User: The target is the N-acetyltransferase domain of mycothiol acetyltransferase from Mycolicibacterium smegmatis.

Target sequence: VRIATYAGPGDDAEILRVNNAAFSWHPEQGGWTEHEIDERRNEGWFDPEGLFQAFDEQTGSLLGFHWTKIHDASLGEVYVVGVDPQAQGRGLGYTLTLIGLHHLAEKLAGPEPTVLLYVEADNSAAVNTYRKLGFEVFSVDAAYAAN

Starting minibinder: GRKYPMTFNVSDDYYLIIVHEEADEDDEDGFDEFRFFIQRKSTGEVELIDTIYVSKKSFPKLSIKFTLDLADLVLNNYGEKHGLEFVLAYSLFN

Predicted complex (target, then binder):
């Protein structure tokens, strides 16, 4: 496995492929086009050093990614974690999540730094994983936070 | 402080050994190489179980926590493949 951060628009096709495969069940997240990536890449919060990627060493294909978001000096977010379904069961999602959390912990210099994420409440595997990382329920919309 | 190679007690029967080889200074797009070995305590036998490459450009400063995240991935995959359970003791680094 090769670990790197976002290198530019040349990475977008693989990010899109993995996102739409990983979220094929989700009507909005799984329906992304180049437009959705373009919009987010041009947002003020976008930081290519906060978009982590894991590549298959042999094929060069993207196996998974973790897109982090910093809202302000005290608030970060696990924004999107996508793992290619054919690469699932290897712990890549968990590892990419940890890598992004360390990045957020280093970057959040404000008081009481907090990291949020959103996950569907019926996704018990993801909920259990995030609780092991120290996340707790923050709102009724199944938003989760850790500090 | 800590330096490579690093050795961790990961079960009753095994150590994990981590070797880090930095990218060549001449290779601007180079990758740091992390080699992960398992060592059986009873025999002292050592086996390379995985190699992970990390972009030097993307990660100019590597933390111990980052390295332990990679170790956890390697141990999880090796444990599943061989029916073994490991506990990486990095939570004791505080």
């Amino acid at each position: 496995v090769r670990i790197a951060t976002y290198a530019g628009p040349g990475d977008d096709a693989e990010i899109l492929r993995v996102n739409n495969a990983a979220f094929s069940w989700h009507p909005e997240q799984g329906g992304w086009t180049e437009h959705e990536i373009d919009e987010r890449r041009n947002e003020g919060w976008f930081d290519p050093e906060g978009l982590f990627q894991a590549f298959d060493e042999q094929t060069g294909s993207l196996l998974g990614f973790h897109w982090t978001k910093i809202h302000d000096a005290s608030l970060g977010e696990v924004y999107v974690v996508g793992v290619d379904p054919q690469a699932q069961g290897r712990g890549l999602g968990y590892t990419l999540t940890l890598i992004g959390l360390h990045h957020l912990a280093e970057k959040l210099a404000g008081p009481e730094p907090t990291v949020l994420l959103y996950v569907e409440a019926d996704n018990s595997a993801a909920v259990n994983t995030y609780r092991k990382l120290g996340f707790e329920v923050f709102s009724v919309d199944a938003a989760y936070a850790a500090n | 402080g800590r330096k490579y190679p690093m050795t961790f007690n990961v079960s009753d029967d095994y150590y994990l050994i981590i070797v880090h080889e930095e990218a060549d200074e001449d290779d601007e797009d180079g990758f740091d190489e992390f080699r992960f070995f398992i060592q059986r305590k009873s025999t002292g036998e050592v086996e390379l179980i995985d190699t992970i490459y990390v972009s030097k450009k993307s990660f100019p400063k590597l933390s111990i926590k980052f390295t332990l995240d990679l170790a956890d991935l390697v141990l999880n995959n090796y444990g599943e493949k061989h029916g073994l359970e490991f506990v990486l003791a990095y939570s004791l680094f505080n």

Every structure, gain, loss and neutral result here is computed rather than measured.

The first swap is I52L, in binder strand 4, where isoleucine only grazes target V1 and I3. What is the predicted verdict on binding?

Expert: Unfavourable; predicted binding drops sharply, so the starting design remains the baseline. The mutant cannot be placed reliably on the target. Such faint contacts don't explain that, though isoleucine, which branches close to the backbone, may support the strand better than leucine.

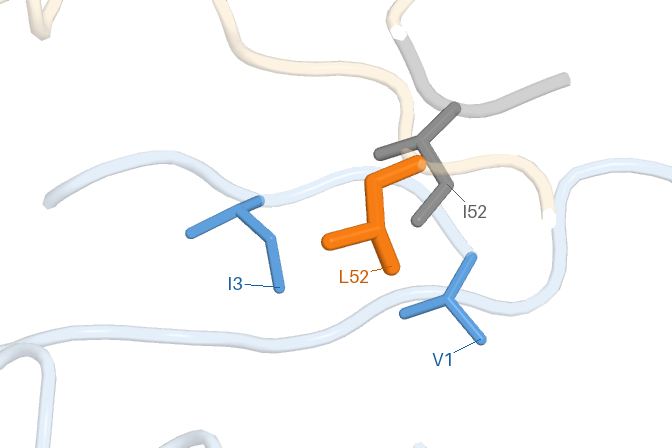
I52L beside target V1 and I3, with the old side chain gray, the new one orange and target residues blue. Here and below, any dashes link polar atoms that lie close in one sampled model; only those that persist from model to model count as bonds in the text.

User: L73, in binder helix 1, rests against target G91, L92 and T95. Is L73G bad news for predicted binding?

Expert: No, the prediction is very good news, and this mutant becomes the baseline. G73 only brushes target Y94, T95 and L98, but binder F66 and D69 now pack against target H102, and binder L70 against target I99. Binder F59 loses target A4 and I99, and binder D69 loses target L98. Removing the side chain probably lets the helix settle closer to the target.

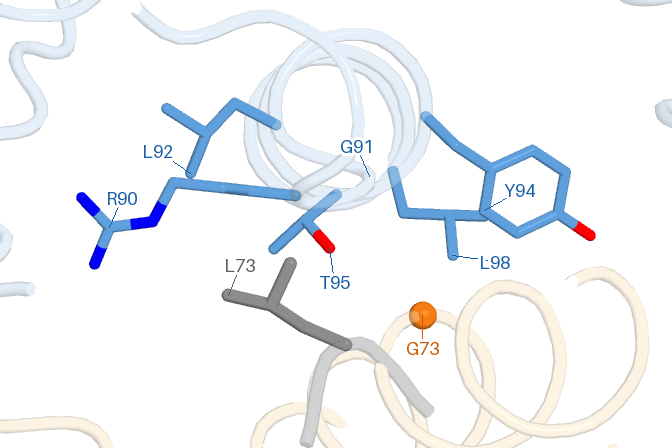
L73G with target R90, G91, L92, Y94, T95 and L98.

User: Binder E80, in helix 1, forms a salt bridge with target K132. Say we make E80D: gain, loss or no real change in modelled binding?

Expert: No real change is predicted, so E80 stays. Aspartate is shorter but carries the same charge and still reaches target K132.

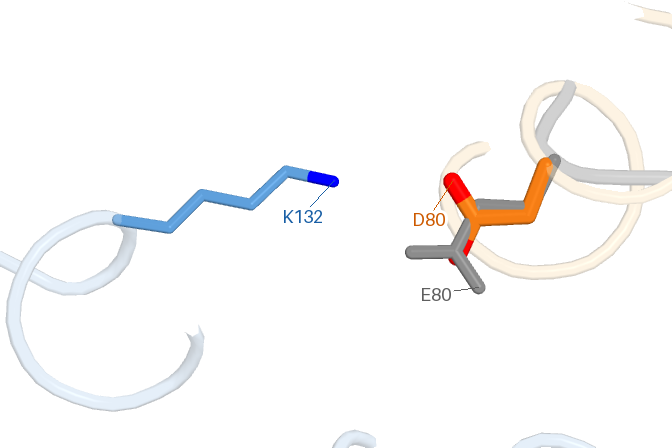
E80D beside target K132.

User: G1, at the binder's N-terminus, has no lasting contact with the target. Is predicted binding enhanced by G1R?

Expert: No, it is essentially unaltered in the prediction, and the swap is dropped. Arginine finds no steady partner either, presumably because this end lies away from the interface.

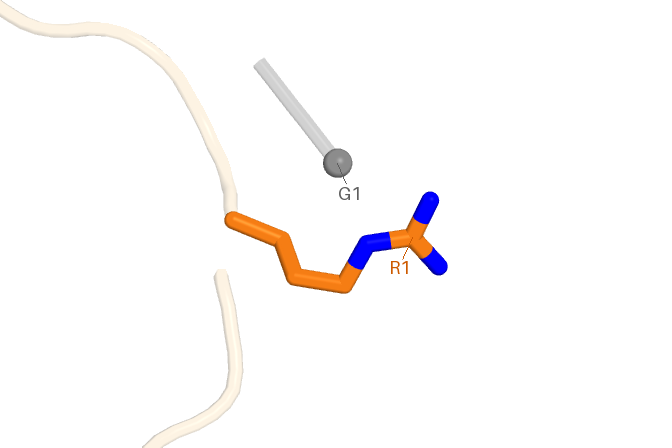
G1R, with the old binder laid onto the new pose and no target residue near enough to draw.

User: Binder loop residue S58 lies against target A4 and T5, hydrogen bonding to T5's backbone and side chain. What verdict does S58A get?

Expert: Unfavourable; computed binding falls steeply, and S58 stays. Alanine keeps the packing but has no hydroxyl for those hydrogen bonds. Packing also disappears between binder F59 and target T5, and between binder D69 and target H102. In this baseline, the hydroxyl seems to help position the loop.

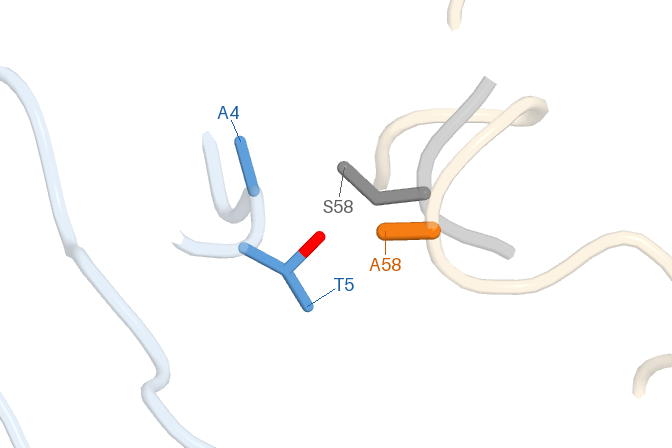
S58A beside target A4 and T5.

User: In binder helix 1, F66 touches target I99 and H102, D69 packs and hydrogen bonds with target H102, and K81 skims target G89. Are F66L, D69N and K81Y together bad news?

Expert: Yes, very bad news for predicted binding, and none is kept. No dependable bound arrangement emerges. Losing the aromatic ring at 66 or adding one at 81 could disturb the helix's fit, but no single swap can be blamed.

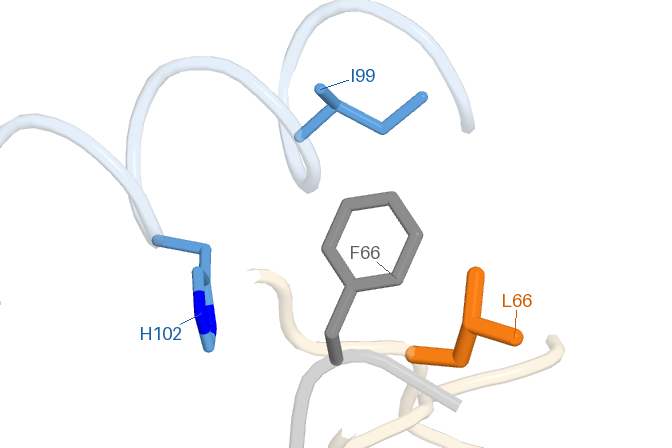
F66L near target I99 and H102, with the mutant laid onto the earlier design's pose.

User: Binder Y53, in strand 4, makes backbone hydrogen bonds with target V1 and I3 and touches target R2 and E57. Binder D69 engages target H102, and binder loop residue F93 meets target A105. With Y53R, D69E and F93L, is there a gain, a loss or no real change?

Expert: No real change in expected binding, so the baseline stands. R53 keeps those contacts and adds a salt bridge to target E57, while E69 still bonds to target H102. L93 has no steady partner, binder L92 loses target L98, and binder F59 trades target T5 for I99. The strand pairing probably survives because it uses backbone atoms, and the other effects may cancel.

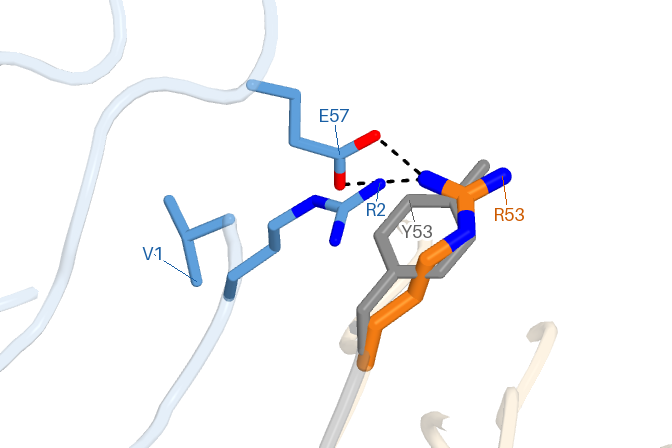
Y53R with target V1, R2 and E57.

User: Back at binder S58, with its hydrogen bonds to target T5, does S58G enhance predicted binding?

Expert: No, predicted binding is greatly diminished, and serine stays. Glycine hardly reaches target T5, although binder F59 picks up target A4. As with alanine, this baseline appears to miss the hydroxyl, and glycine may also loosen the loop.

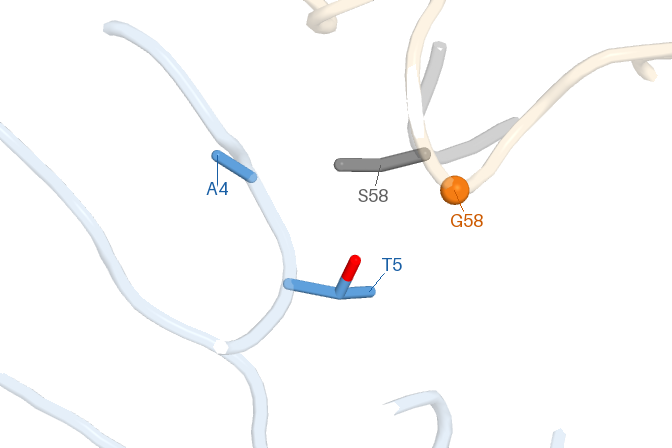
S58G beside target A4 and T5.

User: Binder S63 sits in a loop, just within reach of target H102. What is the verdict on S63L?

Expert: Unfavourable; modelled binding goes far down, and the baseline holds. Leucine makes only a glancing contact with target E106. The contacts don't account for so large a loss.

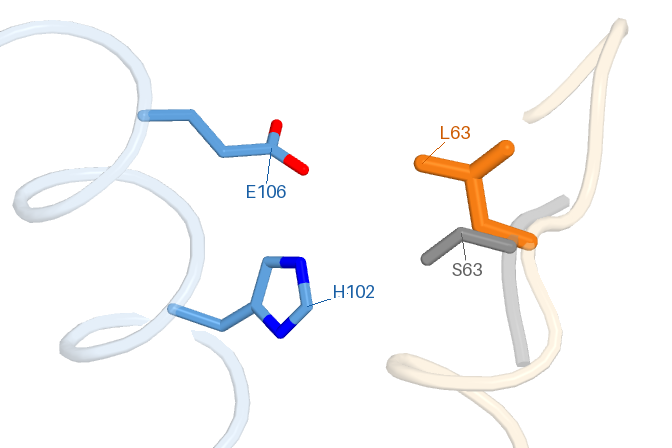
S63L with target H102 and E106.

User: F31, in binder strand 3, leans on target R2. Is F31D bad news?

Expert: No, it's good news: predicted binding improves, and F31D joins L73G in the baseline. Aspartate still lies against target R2 and adds a salt bridge, so a complementary charge likely suits that arginine better than a ring. Binder F59 regains target A4 and binder D69 regains target L98, while binder F66 loses target H102.

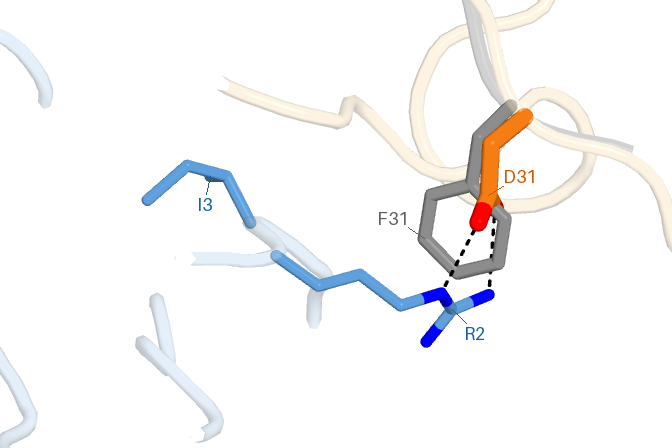
F31D with target R2 and I3.

User: In the binder's loops, F59 nestles among target I3, A4, T5 and F52, Y90 grazes target L98, and F93 touches target A105. Say we combine F59Y, Y90I and F93L: gain, loss or no real change?

Expert: A predicted loss, so none carries forward. Y59 retains only target T5 and F52, I90 has no stable contact, and L93 just brushes target L101. Tyrosine's hydroxyl may sit poorly in a largely nonpolar spot, but the accompanying swaps could also be responsible.

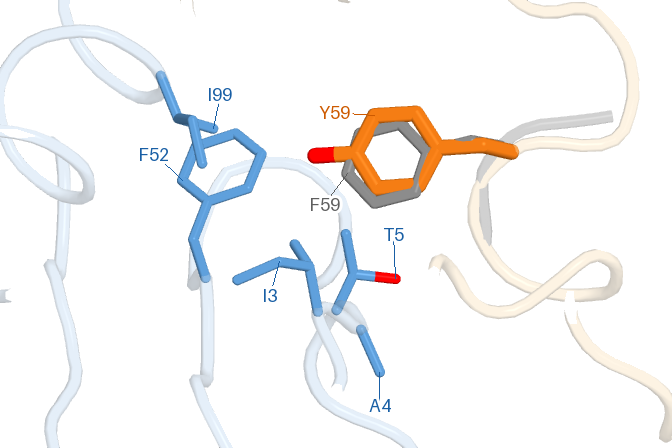
F59Y with target I3, A4, T5, F52 and I99.

User: Binder S58 hydrogen bonds to target T5. Binder D69 touches target L98 and hydrogen bonds to target H102, while binder loop residue S91 has no steady partner. Is predicted binding enhanced by S58A, D69V and S91D together?

Expert: Yes, greatly enhanced in the prediction, and all three enter the baseline. A58 keeps its packing without the hydrogen bonds, and D91 stays unengaged. V69 gives up its hydrogen bond but sits against target L98, I99 and H102, and binder F66 regains H102. A nonpolar side chain plausibly suits this greasy patch better than a charged one, though this mutant doesn't isolate D69V.

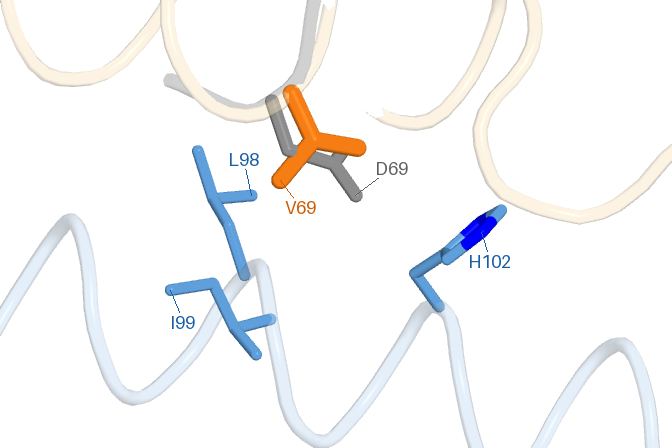
D69V with target L98, I99 and H102.

User: N77, in binder helix 1, contacts target R90 and G91 and hydrogen bonds to the G91 backbone. What verdict would you give N77Y?

Expert: Unfavourable; predicted binding drops heavily, and N77 stays. The mutant has no trustworthy placement on the target. A bulky ring probably cannot reproduce asparagine's close polar fit against this target loop.

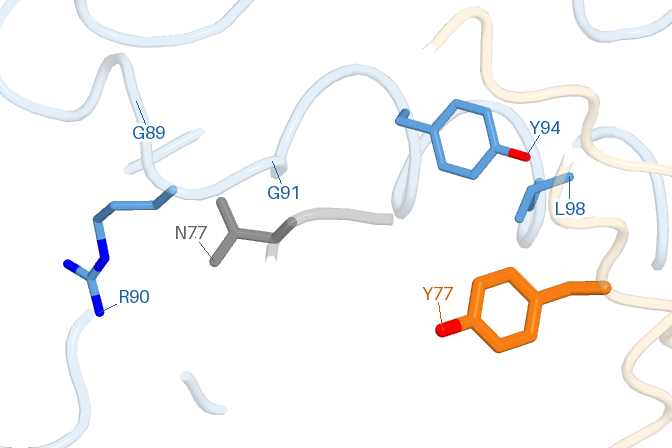
N77Y laid onto the earlier design's pose, with target G89, R90, G91, Y94 and L98.

User: Binder K81, further along that helix, only skims target G89. Is K81F bad news?

Expert: Yes, very bad news for computed binding, so lysine remains. Again no convincing complex forms in the prediction. The earlier mutant containing K81Y fares similarly, suggesting that aromatic rings are unwelcome here, though lysine's faint contact doesn't show why.

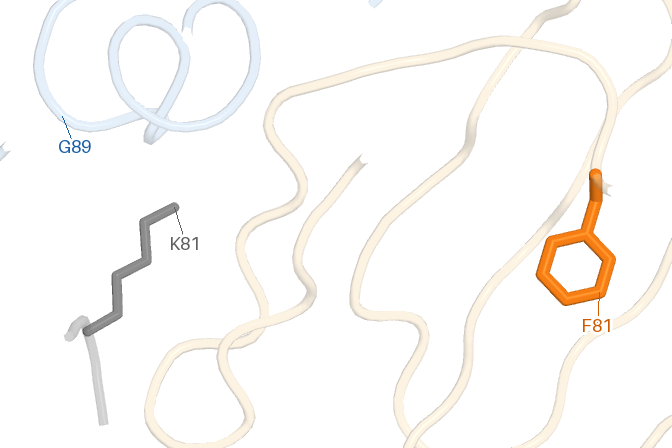
K81F laid onto the earlier design's pose, beside target G89.

User: S55, in binder strand 4, pairs its backbone with target I3 and touches target A4. With S55Q, is it gain, loss or no real change?

Expert: No real change in modelled binding, and S55 stays. Glutamine preserves both interactions, probably because backbone pairing asks little of this side chain. Elsewhere, binder F93 picks up target A105 and V115, and binder F59 loses target A4.

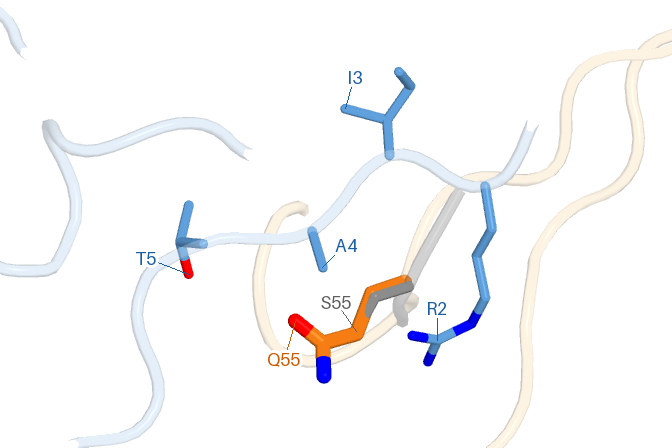
S55Q with target R2, I3, A4 and T5.

User: Binder G73 lightly touches target Y94, T95 and L98, binder N77 holds target R90 and G91, and binder F93 now rests on target L101. Do G73Y, N77E and F93V enhance predicted binding?

Expert: No, predicted binding is greatly diminished, and the baseline is unchanged. Y73 reaches target V1, R90, G91, L92 and T95, hydrogen bonding to R90. E77 forms a salt bridge with target R90 but loses G91, and V93 grazes target L133. The binder shifts, its K65 and F66 leaving target H102 and its F59 leaving target T5. Bulk at 73 may lever the helix out of place, which would fit the L73G result, but the other swaps may contribute.

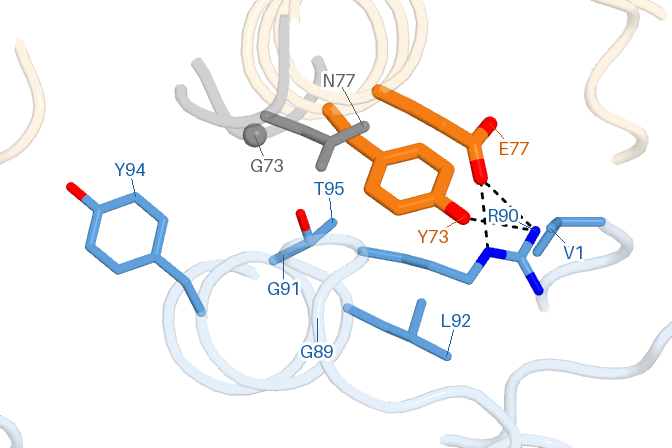
G73Y and N77E with target V1, G89, R90, G91, L92, Y94 and T95.

User: Binder E80 still pairs with target K132. What is the verdict on E80D in this baseline?

Expert: Neutral; predicted binding is flat, and E80 is retained. This time aspartate loses the salt bridge at no evident cost, suggesting that the charge pair contributes little.

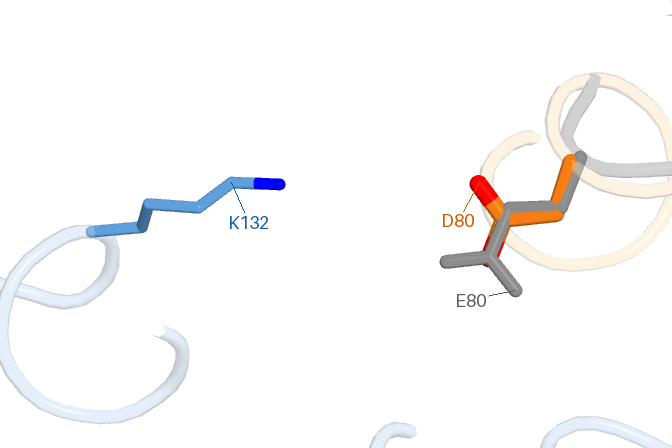
E80D near target K132.

User: Binder A58 sits against target A4 and T5. Is restoring serine with A58S bad news?

Expert: No, it is neither good nor bad for expected binding, so A58 stays. The hydrogen bonds to target T5 return without a clear benefit. Perhaps the swaps adopted elsewhere make them dispensable. This also suggests that the earlier three-swap gain comes from D69V, S91D or both.

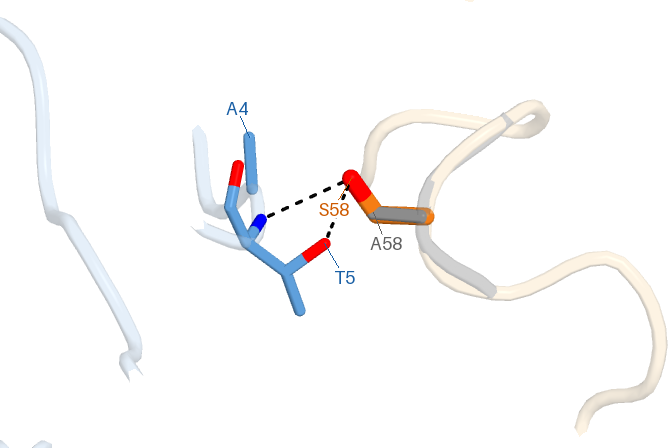
A58S beside target A4 and T5.

User: Which design is best overall?

Expert: The baseline carrying F31D, S58A, D69V, L73G and S91D. It is predicted to bind far better than the start, with a confidently modelled interface.

Final sequence: GRKYPMTFNVSDDYYLIIVHEEADEDDEDGDDEFRFFIQRKSTGEVELIDTIYVSKKAFPKLSIKFTLVLADGVLNNYGEKHGLEFVLAYDLFN

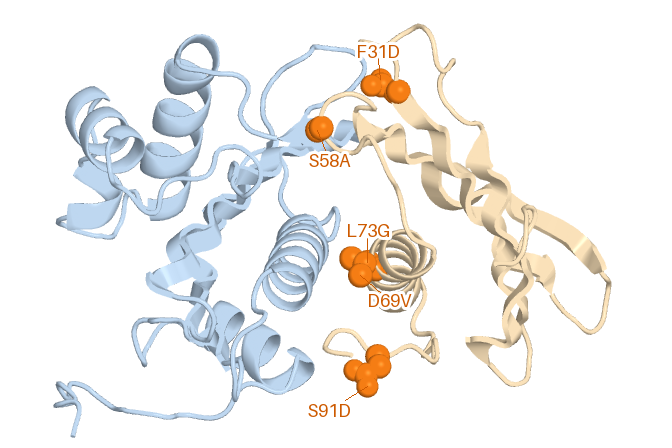
The final complex, with the target pale blue, the binder pale orange and side chains that differ from the start as orange spheres.

User: What does this target want from a binder?

Expert: The predictions favour a binder strand that pairs with target V1 and I3 through the backbone at 53 and 55, where side chains have some freedom. Around it, they favour isoleucine at 52, an acid at 31 facing target R2, and probably phenylalanine at 59 against target I3 and F52. Serine at 58 matters in an earlier baseline, but alanine serves equally in the final one.

Along the binder helix, they favour nonpolar F66, V69 and L70 against the patch formed by target L98, I99 and H102, although valine's own share is unproven. Glycine suits 73, and asparagine at 77 reaches the target G91 backbone. Binder D72 and N76 hydrogen bond to target Y94 and K132 respectively, but are never varied, while binder E80's salt bridge looks optional.

The predictions argue against leucine at binder 52 or 63, bulk at 73, and aromatic rings at 77 or 81. A well-seated helix appears to matter more than extra contacts from a large side chain.